# Mutating a nanobody against a PIN family toxin

The target is a PIN family toxin component of a toxin-antitoxin system from a Chloroflexota bacterium.

Target sequence: MTKFVTAVFDTNILVRLRLAKSKAIRKLWDALLAGEFELITSESILAELDRVLHYPRIFDSNRLSDESVAEFIDTLRRKAVLIEELYEVWRVDEDETDNMFLAAALETYADYLVSEDKHLRAIKYYHGVQIVGLAQFQKEIGL

Starting nanobody, numbered sequentially along its chain: DVQLQASGGGSVQAGGSLRLSCVASQNVSSFRTTGWYRQVPGSQRERVALIYGDSTFYAGSVEGRFTISRDNAKNSIYLQMNNLKPEDSAVYYCRATSTTLYWGQGTQVTVSS

Predicted starting complex, target first:
């Protein structure tokens, strides 16, 4: 029986979804659109994503446009569950951006925080949230 | 402004049954997911059962014993809990999502041996 899971993705995972360079990533995007798992996000996370997608090394190298970035972010707003970041998390004191992902996961009782960031990955487990890499997450949802 | 009202909790002996109800202030058909979570003091809240579209999902610990259902005409979501065990004792919360997340207030379930 396929397990239904709830996850928060960090900015780098969301960038990979936008760039869609592998078949595995495209399958993950299709799974999100089909509602095979629940993505949690916030306006703060989407603002970070917008900023990162406009870095010249990403924007120019992948021939992105302002319109294509806005369209991707609007799709996430429609397909993910947006939350308010009312919960303060100070567990990751060296990267304030990492705290917003933890806050979103804790506020919603998400099953996973998906990240390749070494600092987040070193936590492994925080108050019921499993912090896992992309490959492990794909395995957990049957991809 | 969605409001969810959970009810139906109570005390029962092991092996007994309870039915939880959650009434929404808007059409339950407008939600992407609806479901039930539970929490024991000192632990994190855990998912018990979920409806997404026409599909249902259950935690392994309750599968075969609990049944989630929806009545669109009454704007209600139900959790039928059969063969209750002491480890099912918890506060039960209904939850719904659309473009954002809503929680109901909890209803206490207590199962005595």
């Amino acid at each position: 029986m396929t397990k239904f899971v709830t996850a928060v993705f960090d900015t780098n995972i969301l960038v990979r979804l936008r760039l869609a360079k592998s078949k595995a990533i495209r399958k993950l995007w299709d799974a999100l659109l089909a509602g095979e798992f629940e993505l949690i996000t916030s306006e703060s996370i989407l603002a970070e994503l917008d900023r990162v997608l406009h870095y010249p090394r990403i924007f120019d190298s992948n021939r992105l446009s302002d319109e294509s970035v806005a369209e991707f972010i609007d799709t996430l707003r429609r397909k993910a569950v947006l939350i308010e970041e009312l919960y303060e998390v100070w567990r990751v004191d060296e990267d304030e951006t990492d705290n917003m992902f933890l806050a979103a996961a804790l506020e919603t009782y998400a099953d996973y925080l998906v990240s390749e960031d070494k600092h987040l990955r070193a936590i492994k487990y925080y108050h019921g949230v499993q912090i896992v890499g992309l490959a492990q997450f794909q395995k957990e949802i049957g991809l | 402004d969605v409001q969810l009202q959970a009810s139906g909790g109570g005390s029962v002996q092991a092996g007994g049954s309870l039915r939880l109800s959650c009434v929404a202030s808007q059409n339950v058909s407008s939600f992407r997911t609806t479901g039930w979570y539970r929490q024991v003091p000192g632990s994190q809240r855990e998912r018990v059962a979920l409806i997404y579209g026409d599909s249902t999902f259950y935690a392994g610990s309750v599968e075969g014993r609990f049944t989630i259902s929806r009545d669109n005409a009454k704007n209600s979501i139900y959790l039928q809990m059969n063969n209750l065990k002491p480890e099912d004792s918890a506060v039960y919360y209904c939850r719904a999502t659309s473009t954002t997340l809503y929680w109901g207030q909890g209803t206490q379930v207590t199962v005595s041996s």

All structures and effects on binding here are computed predictions, plausible but not measured.

## The nanobody's binding loops

Round 1 makes R95K in CDR3 of the starting nanobody, which has no reliable placement on the target and so no contacts to assign. The predicted effect on binding is negative. Lysine keeps the positive charge, but the variant also docks uncertainly, leaving the loss unexplained.

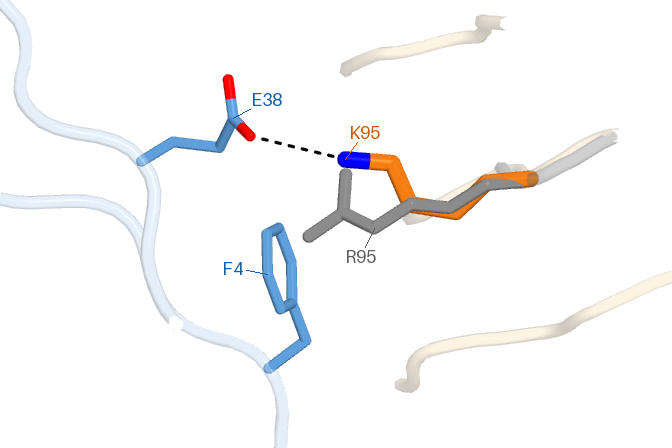
R95K near target F4 and E38, with the old binder overlaid on the new pose (old side chain gray, new orange, target blue). Only one of the repeated predictions is pictured each time, with dashes for its possible hydrogen bonds; the text goes by what most predictions agree on, which may be fewer bonds.

Round 2 combines T33N in CDR1, Y52H in CDR2 and L101G in CDR3. Together they are a setback for predicted binding. Hydrophobic surface is lost, but without a dependable pose no cause can be traced.

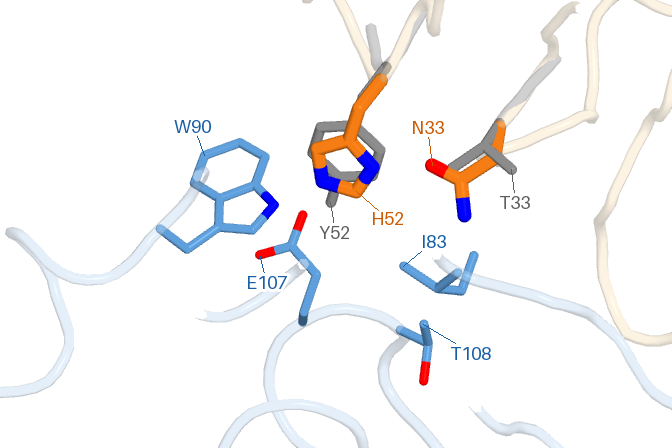
Y52H and T33N, overlaid near target I83, W90, E107 and T108.

Round 3 joins F57I in CDR2 with T97N and T100W in CDR3, removing an aromatic side chain from one loop and adding one to the other. This yields a looser binder in the model, and placement remains unresolved.

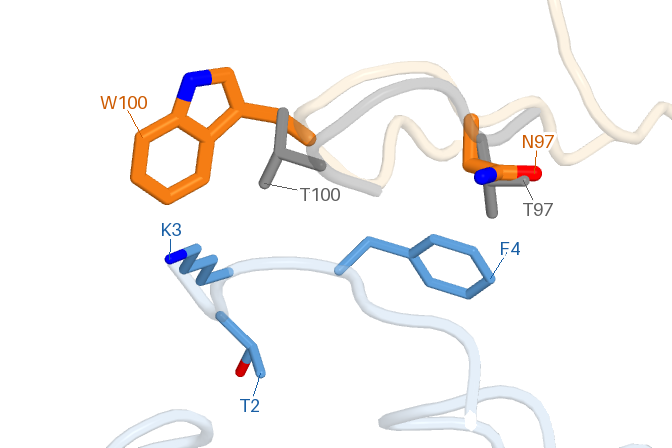
T100W and T97N, overlaid near target T2, K3 and F4.

Round 4 alters CDR3 with R95K, S98L and L101R. This variant is expected to engage the target less tightly than the starting design. The extra positive charge brings no defined interface.

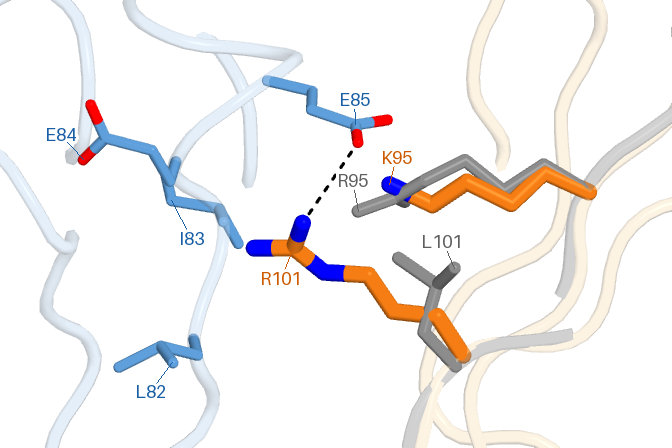
L101R and R95K, overlaid near target L82, I83, E84 and E85.

Round 5 reverses a CDR3 charge with R95D. If this mutation were made, the model suggests, binding would be compromised. There are again no trustworthy contacts to interpret.

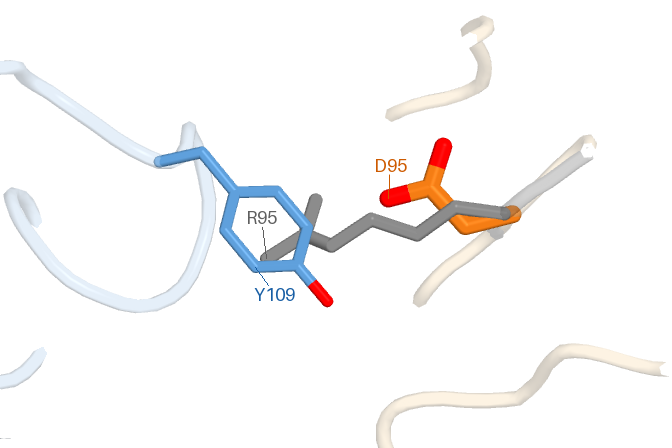
R95D, overlaid near target Y109.

Round 6 introduces L50F in CDR2 with T97Q and T99V in CDR3. Here predicted binding gets worse and docking stays ambiguous, so the starting design remains the current lead.

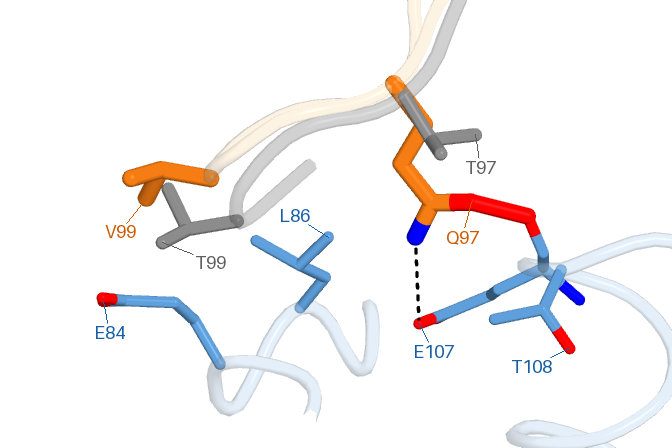
T97Q and T99V, overlaid near target E84, L86, E107 and T108.

## CDR2 and its neighboring loops

Round 7 makes F57Y, adding a hydroxyl to a CDR2 ring with no assignable contacts. The predicted effect on binding is strongly positive, and this variant becomes the current lead. The nanobody now adopts a well-defined pose, with Y57 resting against K3 and F4 in the target's N-terminal loop. A more polar side chain may suit a site beside a lysine, although no specific hydrogen bond accounts for so large a gain.

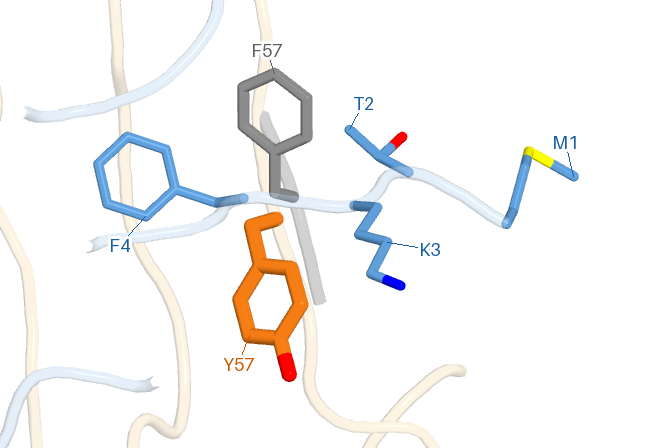
F57Y beside target M1, T2, K3 and F4.

Round 8 combines S29Y, Y52N and Y57F. In the current lead, S29 in CDR1 has no consistent partner, Y52 lies against target F4, and Y57 meets target K3 and F4. The set is a major setback for predicted binding, and the defined pose disappears. Removing the ring at 52 and undoing the previous gain are both plausible causes, but this round cannot separate the three mutations.

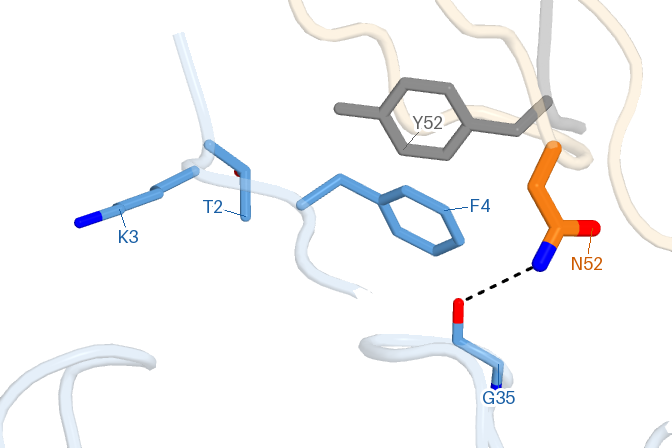
Y52N beside target T2, K3, F4 and G35.

Round 9 makes Y52F, R95Y and L101M. Beforehand, Y52 touches target F4, R95 forms a salt bridge with target E38, and L101 sits against target T108. The combination yields a looser binder in the model.

F52 now touches target T2 and F4, M101 reaches target V81 and T108, and binder T33 gains a hydrogen bond to target E38. However, Y95 only grazes that glutamate, and the nanobody's framework R47 loses its hydrogen bond to the backbone of target F4. The added contacts apparently fail to repay the lost polar interactions.

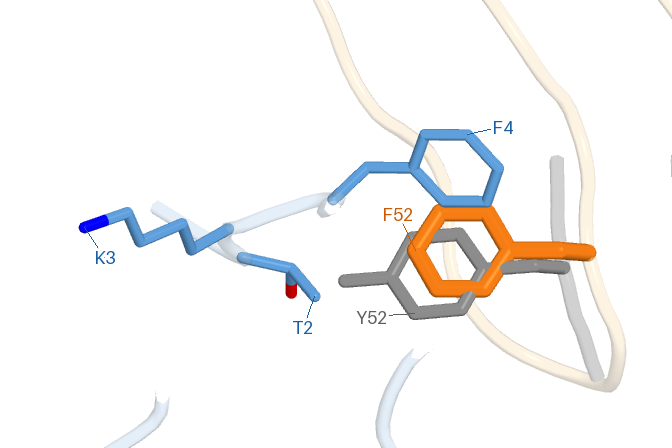
Y52F beside target T2, K3 and F4.

Round 10 brings together R32Y, Y57F and T100L. R32 in CDR1 hydrogen-bonds to the backbone of target R78, K79 and A80, at a helix end, and leans on K79. Y57 meets target K3 and F4, while T100 hydrogen-bonds to the backbone of target L82.

The variant is predicted to engage the target far less tightly than the current lead, and it has no reliable pose. Arginine can donate hydrogen bonds to several carbonyls at a helix end, which tyrosine cannot match. That may contribute, though the other two mutations could also be responsible.

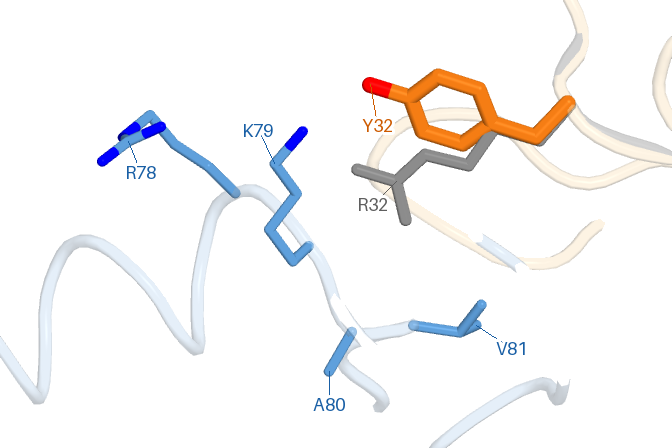
R32Y, overlaid on the earlier pose beside target R78, K79, A80 and V81.

## Across the three CDRs

Round 11 isolates S29Y, at the CDR1 serine that makes no lasting target contact. With this mutation alone, predicted binding would be severely compromised. The pose is lost, so S29Y could by itself account for round 8. Contacts do not explain this; perhaps serine supports the loop's shape.

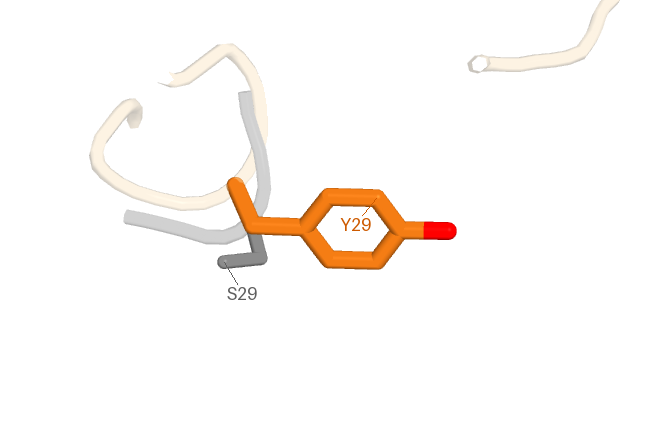
S29Y, with no target residue near enough to draw.

Round 12 repeats R95D, now in a design where R95 pairs with target E38. Modelled binding gets much worse, and the nanobody no longer docks reliably. Aspartate would put a negative charge near the glutamate, probably turning attraction into repulsion.

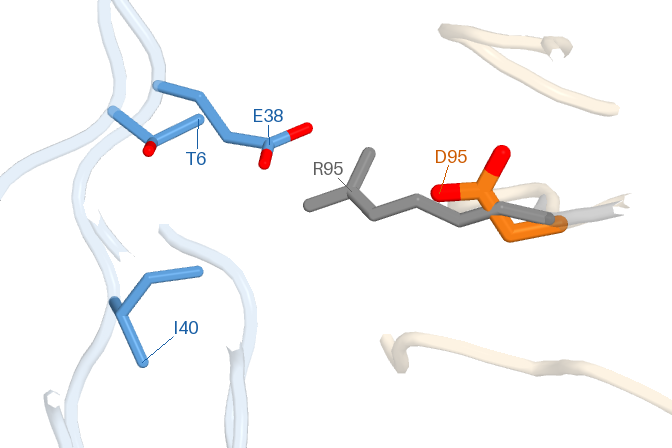
R95D, overlaid on the earlier pose beside target T6, E38 and I40.

Round 13 makes L50N, Y57R and S98K. L50 rests on target F4, Y57 on target K3 and F4, and S98 just brushes target A80 and V81. The predicted effect on binding is strongly negative, with no dependable pose remaining. Arginine near target K3 may bring like charges together, but its share of the loss is not isolated.

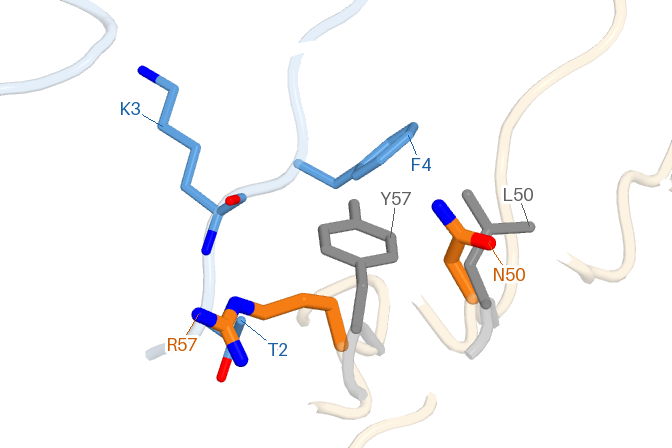
Y57R and L50N, overlaid on the earlier pose beside target T2, K3 and F4.

Round 14 tests S98N, enlarging the serine that skims target A80 and V81. It is a setback for predicted binding. N98 keeps the same faint contacts, while binder T100 loses its hydrogen bond to the backbone of target L82. The cost may therefore be indirect, through a small shift in CDR3.

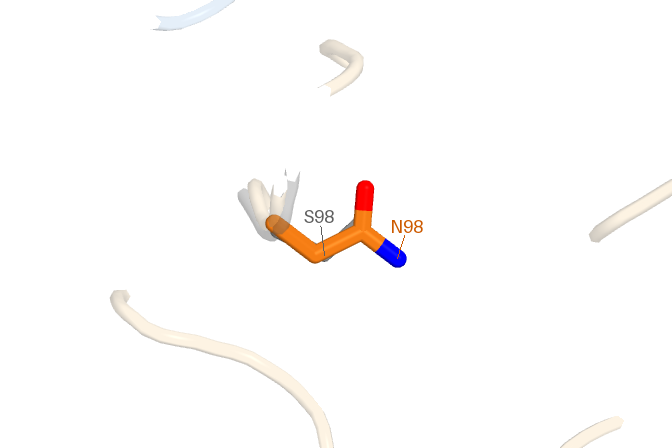
S98N, with no target residue near enough to draw.

Round 15 makes T33F in CDR1, where the threonine lies against target F4. This yields a far looser binder in the model, with no settled pose. A phenyl ring is probably too bulky for the space that threonine occupies.

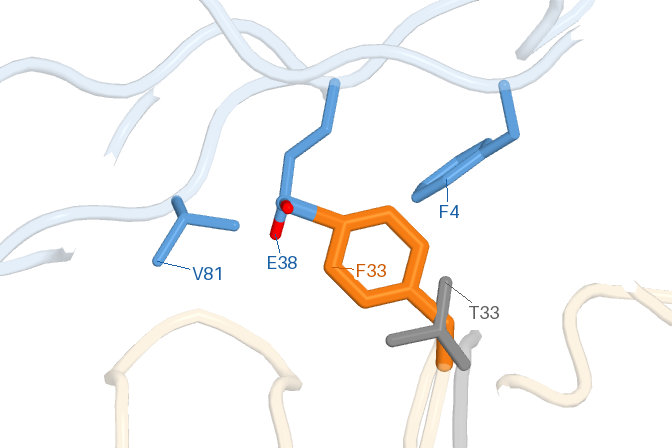
T33F beside target F4, E38 and V81.

Round 16 puts a charge at the non-contacting CDR1 serine with S29D. The variant is expected to engage the target less tightly than the current lead. D29 finds no steady partner either, and binder T33 even gains a hydrogen bond to target E38. As with S29Y, the contacts leave the loss unexplained.

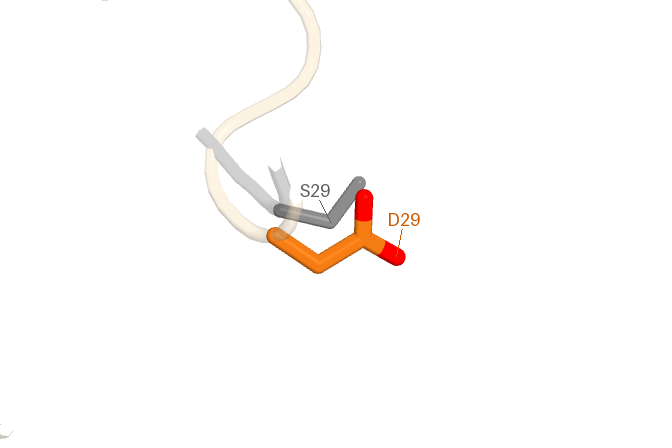
S29D, with no target residue near enough to draw.

## The CDR3 and CDR2 contact patches

Round 17 makes T100R, replacing the threonine that hydrogen-bonds to the backbone of target L82. According to the model, binding would be improved, and T100R joins F57Y in the current lead. R100 gives up that bond and only lightly touches target V81, L82 and E84. Attraction to the acidic E84 is a possible reason, although no salt bridge appears.

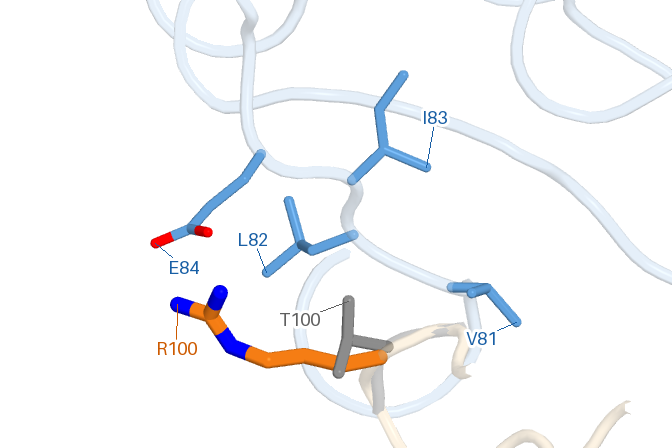
T100R beside target V81, L82, I83 and E84.

Round 18 combines L50E, Y57S and S98N. L50 contacts target F4, Y57 lies against target K3 and F4, and S98 grazes target A80 and V81. With these mutations predicted binding gets better, and all three are carried forward.

E50 still rests on target F4, S57 only skims target K3 and F4, and N98 keeps its faint contacts. Binder R100 now settles against target L82. Glutamate's methylene groups may preserve packing while its charge complements nearby target K3, and serine retains a hydroxyl at 57. S98N, unfavorable earlier, no longer has a T100 hydrogen bond to disturb. These are inferences, and no single mutation can take the credit.

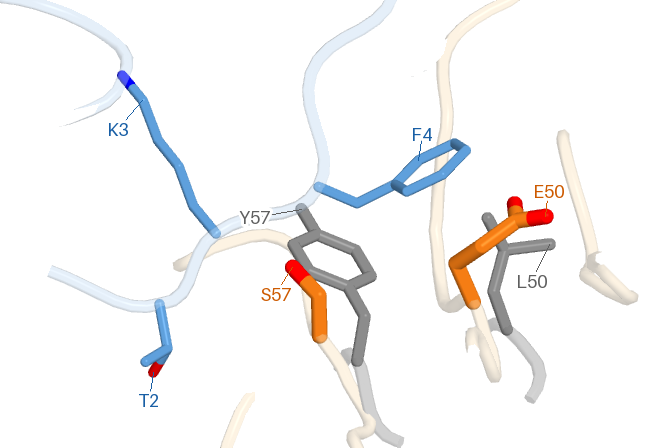
Y57S and L50E beside target T2, K3 and F4.

## The whole interface

The best design overall comes from round 18. It differs from the start by L50E, F57S, S98N and T100R, docks with confidence, and is predicted to bind far better.

Final sequence: DVQLQASGGGSVQAGGSLRLSCVASQNVSSFRTTGWYRQVPGSQRERVAEIYGDSTSYAGSVEGRFTISRDNAKNSIYLQMNNLKPEDSAVYYCRATNTRLYWGQGTQVTVSS

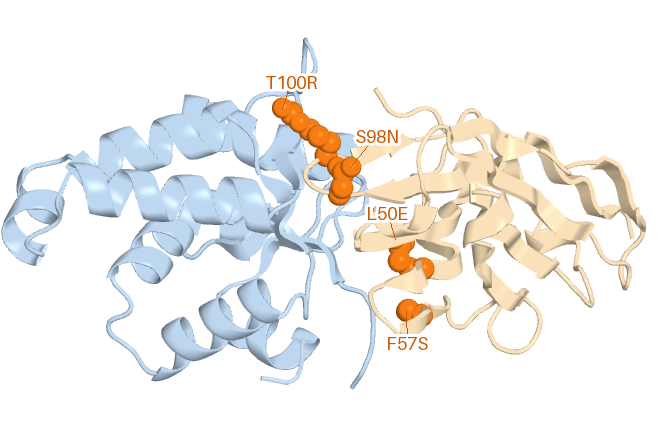
The final complex, with the target pale blue, the binder pale orange and side chains that differ from the start as orange spheres.

The predictions favor a binder that surrounds target F4. Here that takes a compact T33, an aromatic Y52, and E50 and framework R47 alongside. Y52 and R47 also hydrogen-bond to the target's N-terminal backbone, and R47 pairs with target D111. At binder position 57, the favored designs carry tyrosine or, together with E50 and N98, serine.

They also favor keeping arginine at binder position 95 for target E38, and probably at 32 for the backbone of target R78 to A80. In CDR3, T97 hydrogen-bonds to target E38, T99 pairs backbone to backbone with target L82, the long R100 lies against that same leucine, and hydrophobic L101 covers target V81 and T108. The framework extends the interface, with Q44 on target H127 and R45 and W103 on target Y109.

In the binder, the predictions argue against an acid at 95, a bulky ring at 33, phenylalanine at 57, and tyrosine or aspartate at 29, even though that position makes no steady contact with the target.